The target is a glutaredoxin domain-containing protein from Bacillota: MKVVMYGTKACPDCVEAEEILKEKGIQYLYMEFSDNIGYLKRFLTLRDTNLIFDEVKENHWVGVPCFQFQDGSLSLDIDEVVKRADEEA

The starting binder is a nanobody: EVQLVESGGGLVQPGGSLRLSCAASGFPINERSMSWVRQAPGKGLEWIGRIDRKGKTDYNPSLQSLVTISRDNSKNTLYLQMNSLRAEDTATYYCARGFGIDFGRYAYWGQGTTVTVSS

Co-folded model of the target and the binder:
């Protein structure tokens, strides 16, 4: 399973999520915001156009880590990523 | 299923100490970072601190001298030791899995345990 992860090293949950992806052998592409401002712009487009971020915006949260699966669906929960990876194996 | 259950709250006199417990089920307690947060009546959530998967702790600087977070992996339990309690420490105390830039967004957190500091 391949997943795109949006986040930043300034976020401890993002750091921990990447550790978990590596430990579980889950293939991922990390759109780390400090590496390229374009990754942040891509994330903001998702955040502005997807209903899963409604609570995030109401509470003035960032919404990271955010995971995008190959079918285009999104999750903010590392446990959903692990579950999908286990189901594919 | 992930569940977190806090306990150990109650009435304590100013200057007293209290140890709160958070019993975890559905995952090993050392598999994810764990946080303690609190909410005083009529206030927002206040982060107390966290313990990461390697056992390293990090605390809210304003509370650092008063609190200690630990865990017992064999009991799958997280602890919060609080000392020198003051009336302003009156709050509901929650344990939660995770901590990050989305402070206050926890996928899993408990029902809370209430601490009242009063003479």

The target's site has helices bearing Pro12, Ile20 and the acidic Asp13, Glu16, Glu19, Glu23 and Asp79. Its loops supply Thr8, Ala10, Cys11, His60 through Val64, Leu76 and Asp77. All structures and binding effects here are inferred by computation, not observed. Numbering is sequential along each chain; mutated residues belong to the nanobody, and the residues they touch to the target. Each round challenges the incumbent, the best design so far.

In CDR3, Ile101 rests against the target's Cys11 and Val62, while Phe103 grazes Trp61. Would I101L with F103H be preferred over the start? No; neither design is predicted to bind better, so the start stays. Leu101 only brushes Trp61 and His103 settles against Asp13, perhaps trading one modest contact for another.

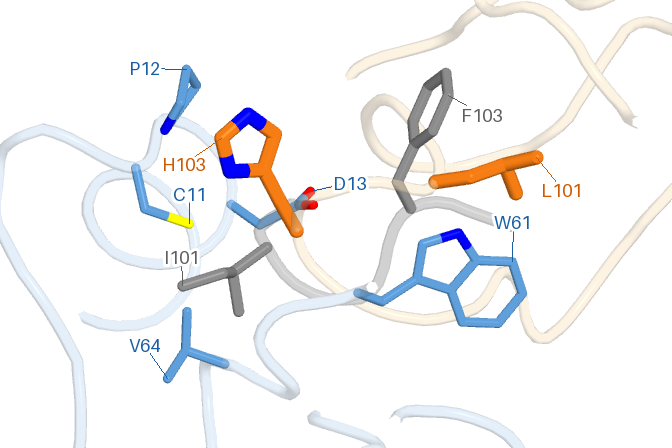
F103H and I101L near Cys11, Asp13 and Trp61, with the old binder laid onto the new pose (old side chains gray, new orange, target residues blue). Dashes in these pictures mark polar contacts in a single prediction; only those that persist from model to model count as bonds in the text.

Arg53 in CDR2 lies against Glu16 and forms salt bridges with Glu19 and Glu23; Phe99 in CDR3 hydrogen-bonds through its backbone to Asp13. Does R53L with F99W hold the target more tightly? Seemingly not; the predicted grip loosens. No reliable pose emerges, though leucine's inability to pair with acids is a plausible cause.

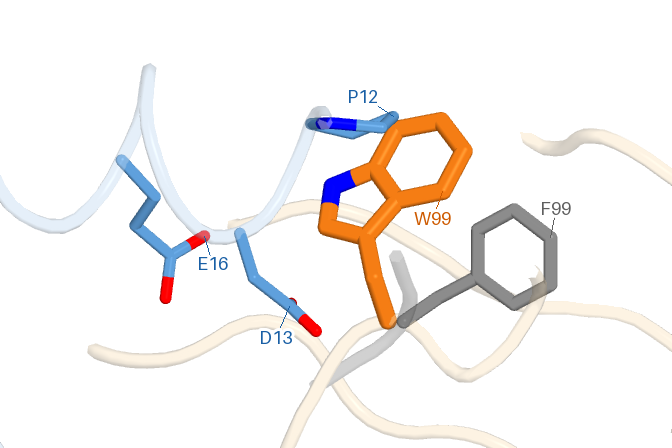
F99W beside the target's Pro12, Asp13 and Glu16.

Arg32 in CDR1 leans on Ile20 and pairs with Asp79. True or false: R32N, together with F99N beside Asp13, changes binding very little? False; predicted binding deteriorates. The pose is uncertain, but neutral asparagine cannot keep the Asp79 salt bridge, which may matter.

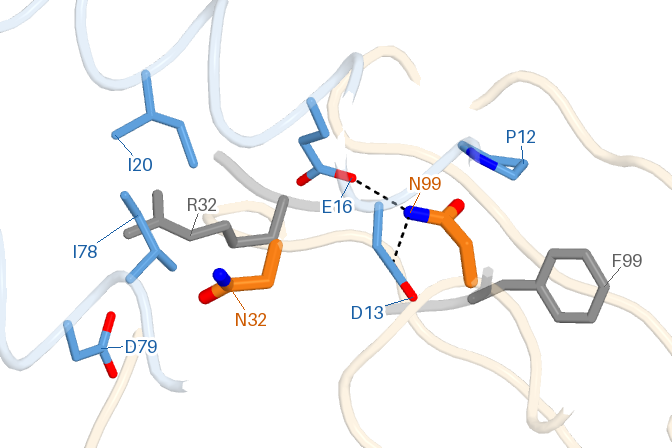
F99N and R32N with the target's Asp13, Ile20 and Asp79.

Ser33 in CDR1 hydrogen-bonds to Glu16 through both backbone and side chain, and Ile101 still meets Cys11 and Val62. Is S33G with I101T better, worse or a tie? Better, by prediction, and it becomes the incumbent. Gly33 keeps the backbone bond, Thr101 meets Pro12, and the binder's Phe99 gains contact with Glu16. Smaller side chains may let the loops sit closer, though neither mutation can be credited alone.

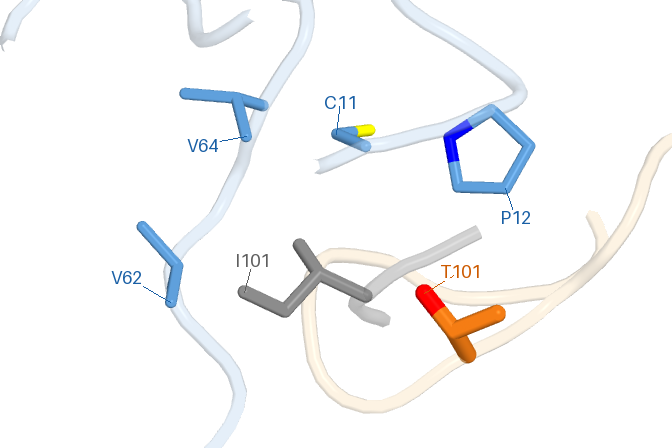
I101T among the target's Cys11, Pro12 and Val62.

Gly33 now bonds to Glu16, while Phe99 lies across Pro12, Asp13 and Glu16. Would G33R with F99S be preferred? No, the incumbent is expected to bind far better. Without a dependable pose, crowding at 33 and lost aromatic packing at 99 remain guesses.

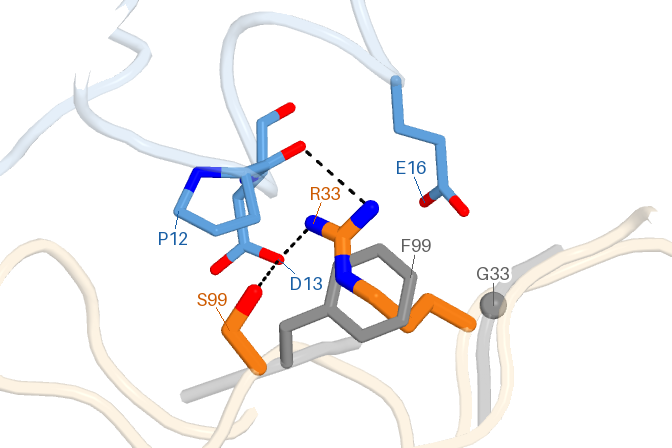
G33R and F99S near the target's Pro12, Asp13 and Glu16.

G33N alters the same neighbor of Glu16, and G104V replaces a CDR3 glycine that skims Trp61. Does this pair hold on more tightly? Seemingly not; its modelled grip weakens. Asn33 adds a bond to Pro12's backbone and Val104 meets Trp61, but the binder's Phe99 loses its Pro12 packing and Asp13 bond. The new contacts may displace more useful ones.

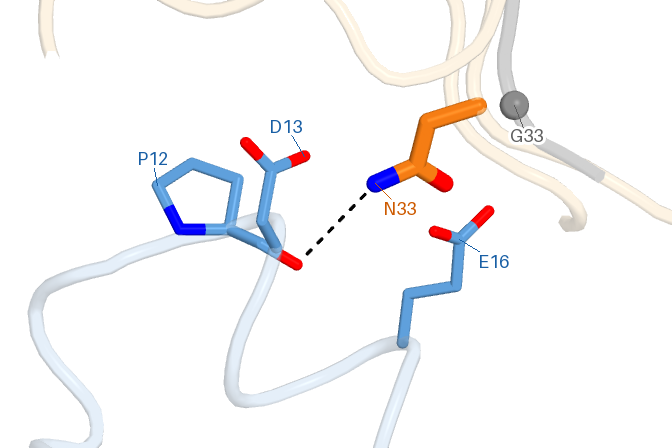
G33N beside the target's Pro12, Asp13 and Glu16.

In the incumbent's CDR3, Arg105 pairs with Glu55 and touches Trp61, while Tyr108 rests on Asp77 and hydrogen-bonds to it. Is it true that R105A with Y108V makes little difference? False; computed binding worsens. Ala105 retains Trp61 without the salt bridge, Val108 has no lasting contact, and the binder's Arg32 leaves Ile20. These losses apparently outweigh contacts gained elsewhere.

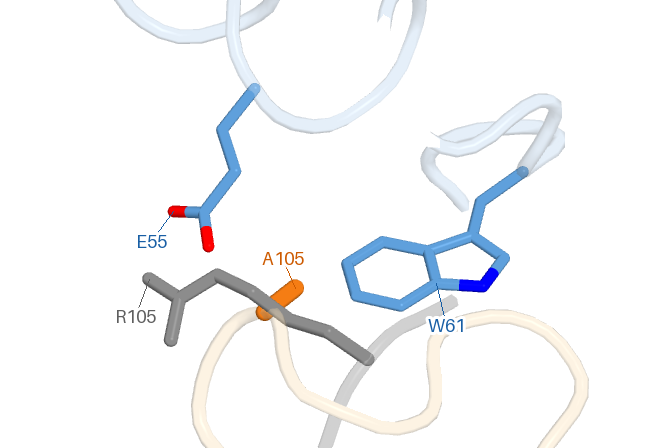
R105A with the target's Glu55 and Trp61.

Asp52 in CDR2 has no stable partner on the target, and Gly100 in CDR3 bonds through its backbone to Asp13. How would you tag D52Y with G100Y: better, worse or tie? Better in the prediction, so both carry forward. Neither tyrosine steadily touches the target. Elsewhere, the binder's Arg97 gains a salt bridge to Asp77 and Arg53 loses one to Glu16. The contacts do not clearly explain the gain.

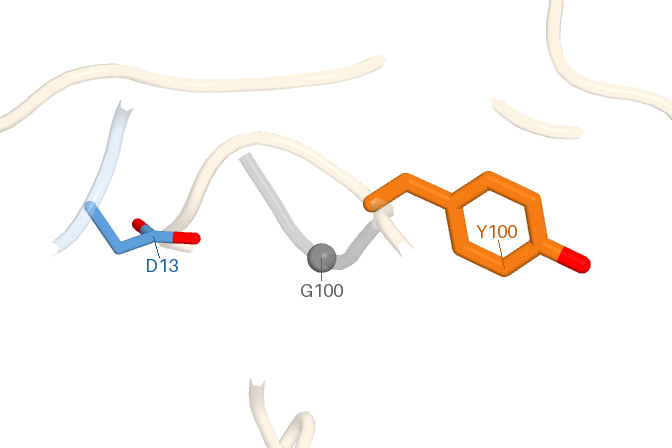
G100Y beside the target's Asp13.

Arg53 still bridges Glu19 and Glu23, and Gly104 grazes Trp61 and Val64. Would R53N with G104F be favored over the new incumbent? No, the incumbent's predicted binding is far stronger. Phe104 reaches Val64, but Asn53 only brushes Glu16 and Glu19, and the binder's Arg97 releases Asp77. Lost charge pairing is the likely cost.

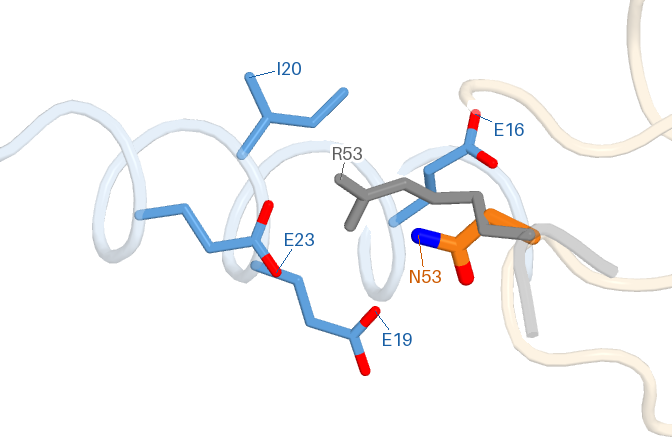
R53N facing the target's Glu16, Glu19 and Glu23.

Phe103 now nestles among Thr8, Ala10, Cys11, Val62 and Val64, bonding backbone to backbone with Gly63 and Val64. Does F103E, with R53T opposite the glutamates, tighten the hold? Seemingly not; the predicted hold is far weaker. No trustworthy pose results, but putting charge in a largely nonpolar pocket and removing salt bridges could both hurt.

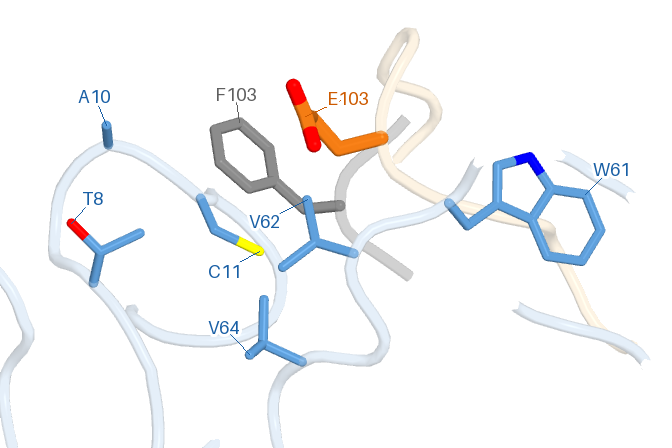
F103E amid the target's Thr8, Ala10, Cys11, Val62 and Val64.

R53H again replaces the partner of Glu19 and Glu23, while R105K changes an arginine now lying on Leu76. True or false: binding hardly changes? False; modelled binding falls sharply. His53 hydrogen-bonds to Glu16 and Glu23, Lys105 meets Trp61, and the binder's Lys54 takes over both salt bridges. These contacts leave the drop unexplained, though arginine's particular geometry may be hard to replace.

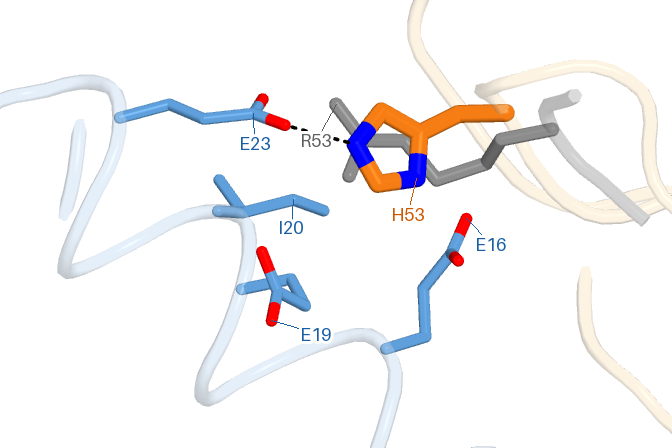
R53H with the target's Glu16, Glu19, Ile20 and Glu23.

Gly98 in CDR3 lightly touches Asp13. Is G98K, combined with R53Q at the glutamate bridges, better, worse or a tie? Far worse, as computed, with no settled pose. Net charge is unchanged, suggesting that where a positive charge sits matters, although lysine might also crowd position 98.

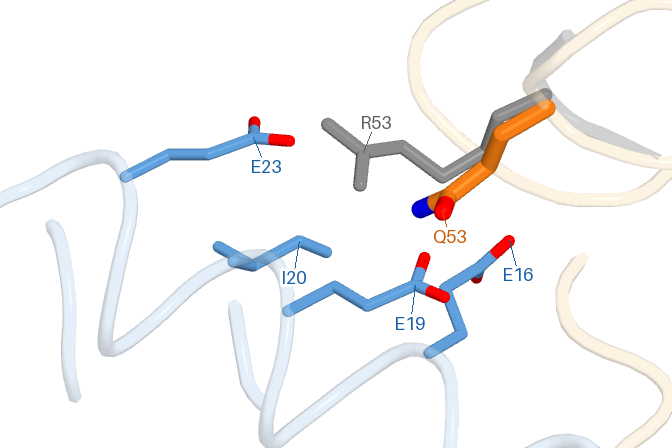
R53Q, laid onto the earlier design's pose, near the target's Glu16, Glu19 and Glu23.

Gly33 bonds to Glu16, and Arg105 rests on Leu76. Would G33V with R105V engage the target better? No, the incumbent is predicted to bind much better. Val105 touches Val56, Gly63 and Leu76, but Val33 presses on Glu16 without the backbone bond, and the binder's Arg32 loses Ile20. A branched residue may distort CDR1's fit.

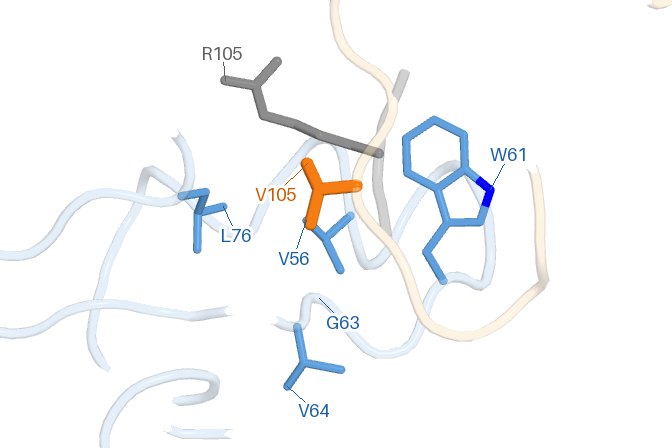
R105V among the target's Val56, Gly63 and Leu76.

Y52D restores aspartate where tyrosine has no steady contact, and R105G removes the side chain on Leu76. Does this variant grip more tightly? Seemingly yes; predicted binding improves, making it the incumbent. Asp52 remains unengaged and Gly105 only skims Gly63 and Val64. However, the binder's Arg50 in CDR2 gains Pro12 packing and salt bridges to Asp13 and Glu16, while Arg97 releases Asp77 and Phe99 loses some packing. The benefit may come indirectly, from the loops resettling.

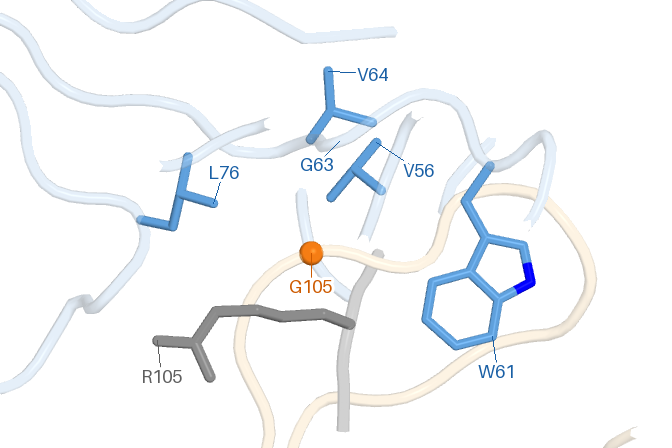
R105G near the target's Gly63, Val64 and Leu76.

Gly33 keeps its Glu16 bond, while Phe99 bonds to Asp13 and now touches Trp61. True or false: G33F with F99L leaves binding much the same? False; expected binding deteriorates greatly. The pose is unresolved, but a ring at 33 plausibly needs more room than the target's helix allows.

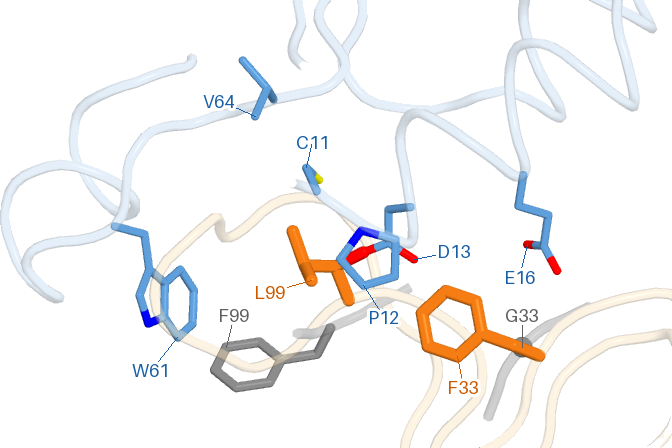
F99L and G33F with the target's Asp13, Glu16 and Trp61.

Arg50 engages Pro12, Asp13 and Glu16, whereas Gly105 scarcely meets Gly63 and Val64. Which tag suits R50I with G105Y: better, worse or tie? Worse, by a wide predicted margin. Tyr105 lies against Glu55, Trp61 and Leu76, but Ile50 loses steady contact with the target. The added packing probably cannot repay the missing salt bridges.

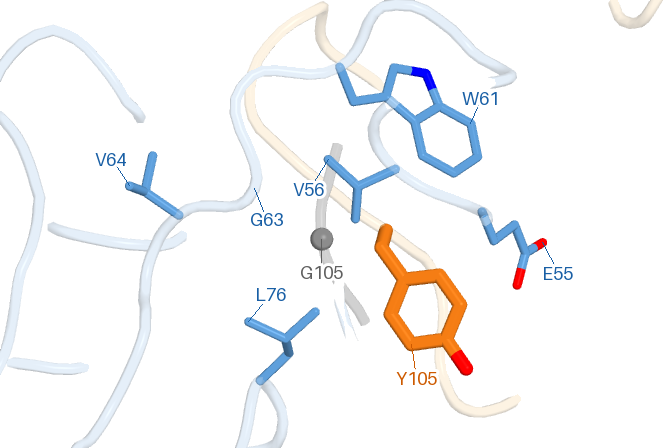
G105Y beside the target's Glu55, Trp61 and Leu76.

Gly98 brushes Asp13, and Asp102 in CDR3 bonds backbone to backbone with Val62. Would G98R with D102N be preferred? No, computed binding strongly favors the incumbent. Arg98 reaches Ile78, Asn102 keeps the bond, and the binder's Gly104 adds one to Val64. The contacts do not account for the loss; position 98 may need glycine's flexibility.

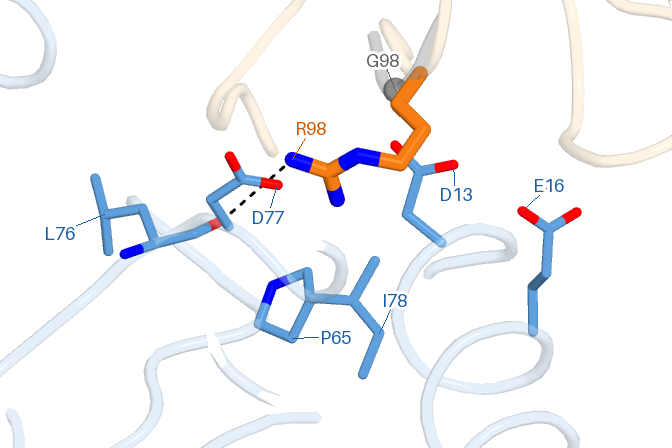
G98R near the target's Asp13, Asp77 and Ile78.

Phe103 fills the pocket around Cys11 and Val62, with Gly105 just reaching Gly63 and Val64. Does F103M with G105R hold on more firmly? Seemingly not; the predicted grip loosens greatly. The pose shifts, Met103 merely grazes Trp61, Arg105 rests on that same residue, and the binder's Arg50 loses its salt bridges. The phenyl ring may anchor the incumbent's orientation, though the restored arginine could also disturb it.

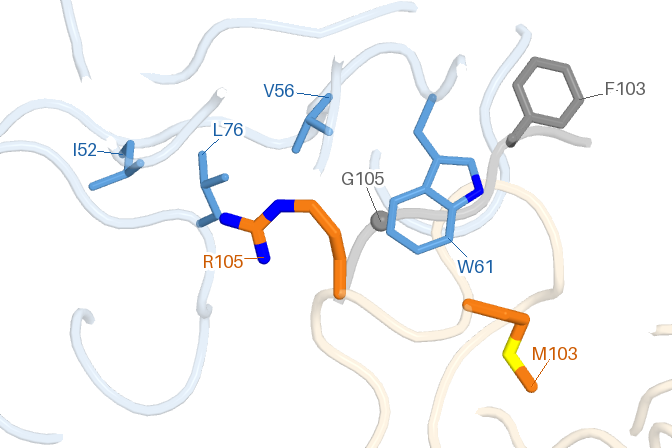
F103M and G105R near the target's Val56, Trp61 and Leu76, with the old binder laid onto the new pose.

In CDR3, Tyr100 now rests on Pro12, and Tyr106 on Leu76 and Asp77. Is it true that Y100H with Y106R matters little? False; predicted binding declines. Arg106 keeps both contacts and adds a salt bridge to Asp77, but His100 leaves Pro12. Aromatic packing may be worth more here than another charge pair.

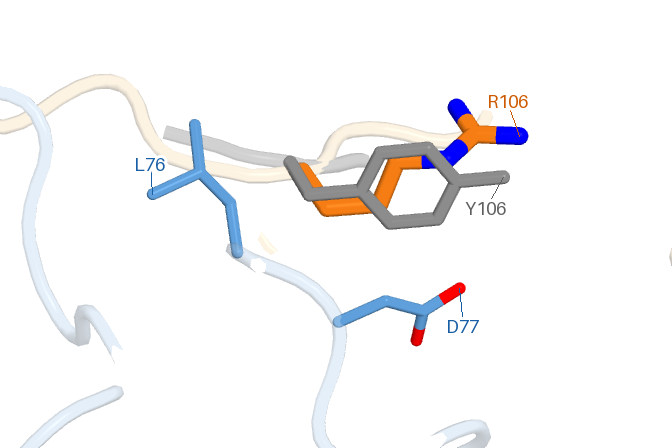
Y106R beside the target's Leu76 and Asp77.

The best design carries S33G, G100Y, I101T and R105G, and is predicted to bind far better than the start, with a confidently modelled interface: EVQLVESGGGLVQPGGSLRLSCAASGFPINERGMSWVRQAPGKGLEWIGRIDRKGKTDYNPSLQSLVTISRDNSKNTLYLQMNSLRAEDTATYYCARGFYTDFGGYAYWGQGTTVTVSS

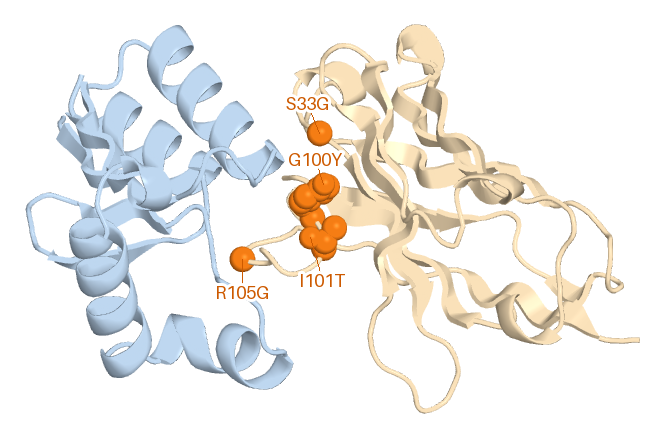
The final complex, with the target pale blue, the binder pale orange and side chains that differ from the start as orange spheres.

The predictions favor arginines placed opposite the target's acids: Arg53 at Glu19 and Glu23, Arg50 at Asp13 and Glu16, and Arg32 and Arg97 at Asp79. They also favor an aromatic CDR3, with Phe103 in the pocket by Cys11, Phe99 on Trp61, Tyr100 on Pro12, and Tyr106 and Tyr108 around Asp77. Backbone bonds from binder positions 102 and 103 fasten this loop to the target's Val62 through Val64.

Because mutations come in pairs, individual preferences remain inferences. Still, the predictions favor glycine at binder positions 33 and 98 and, in the final setting, 105. They disfavor replacing Arg53, enlarging residue 33, giving up the pocket-bound Phe103, and adding contacts at the expense of well-placed salt bridges.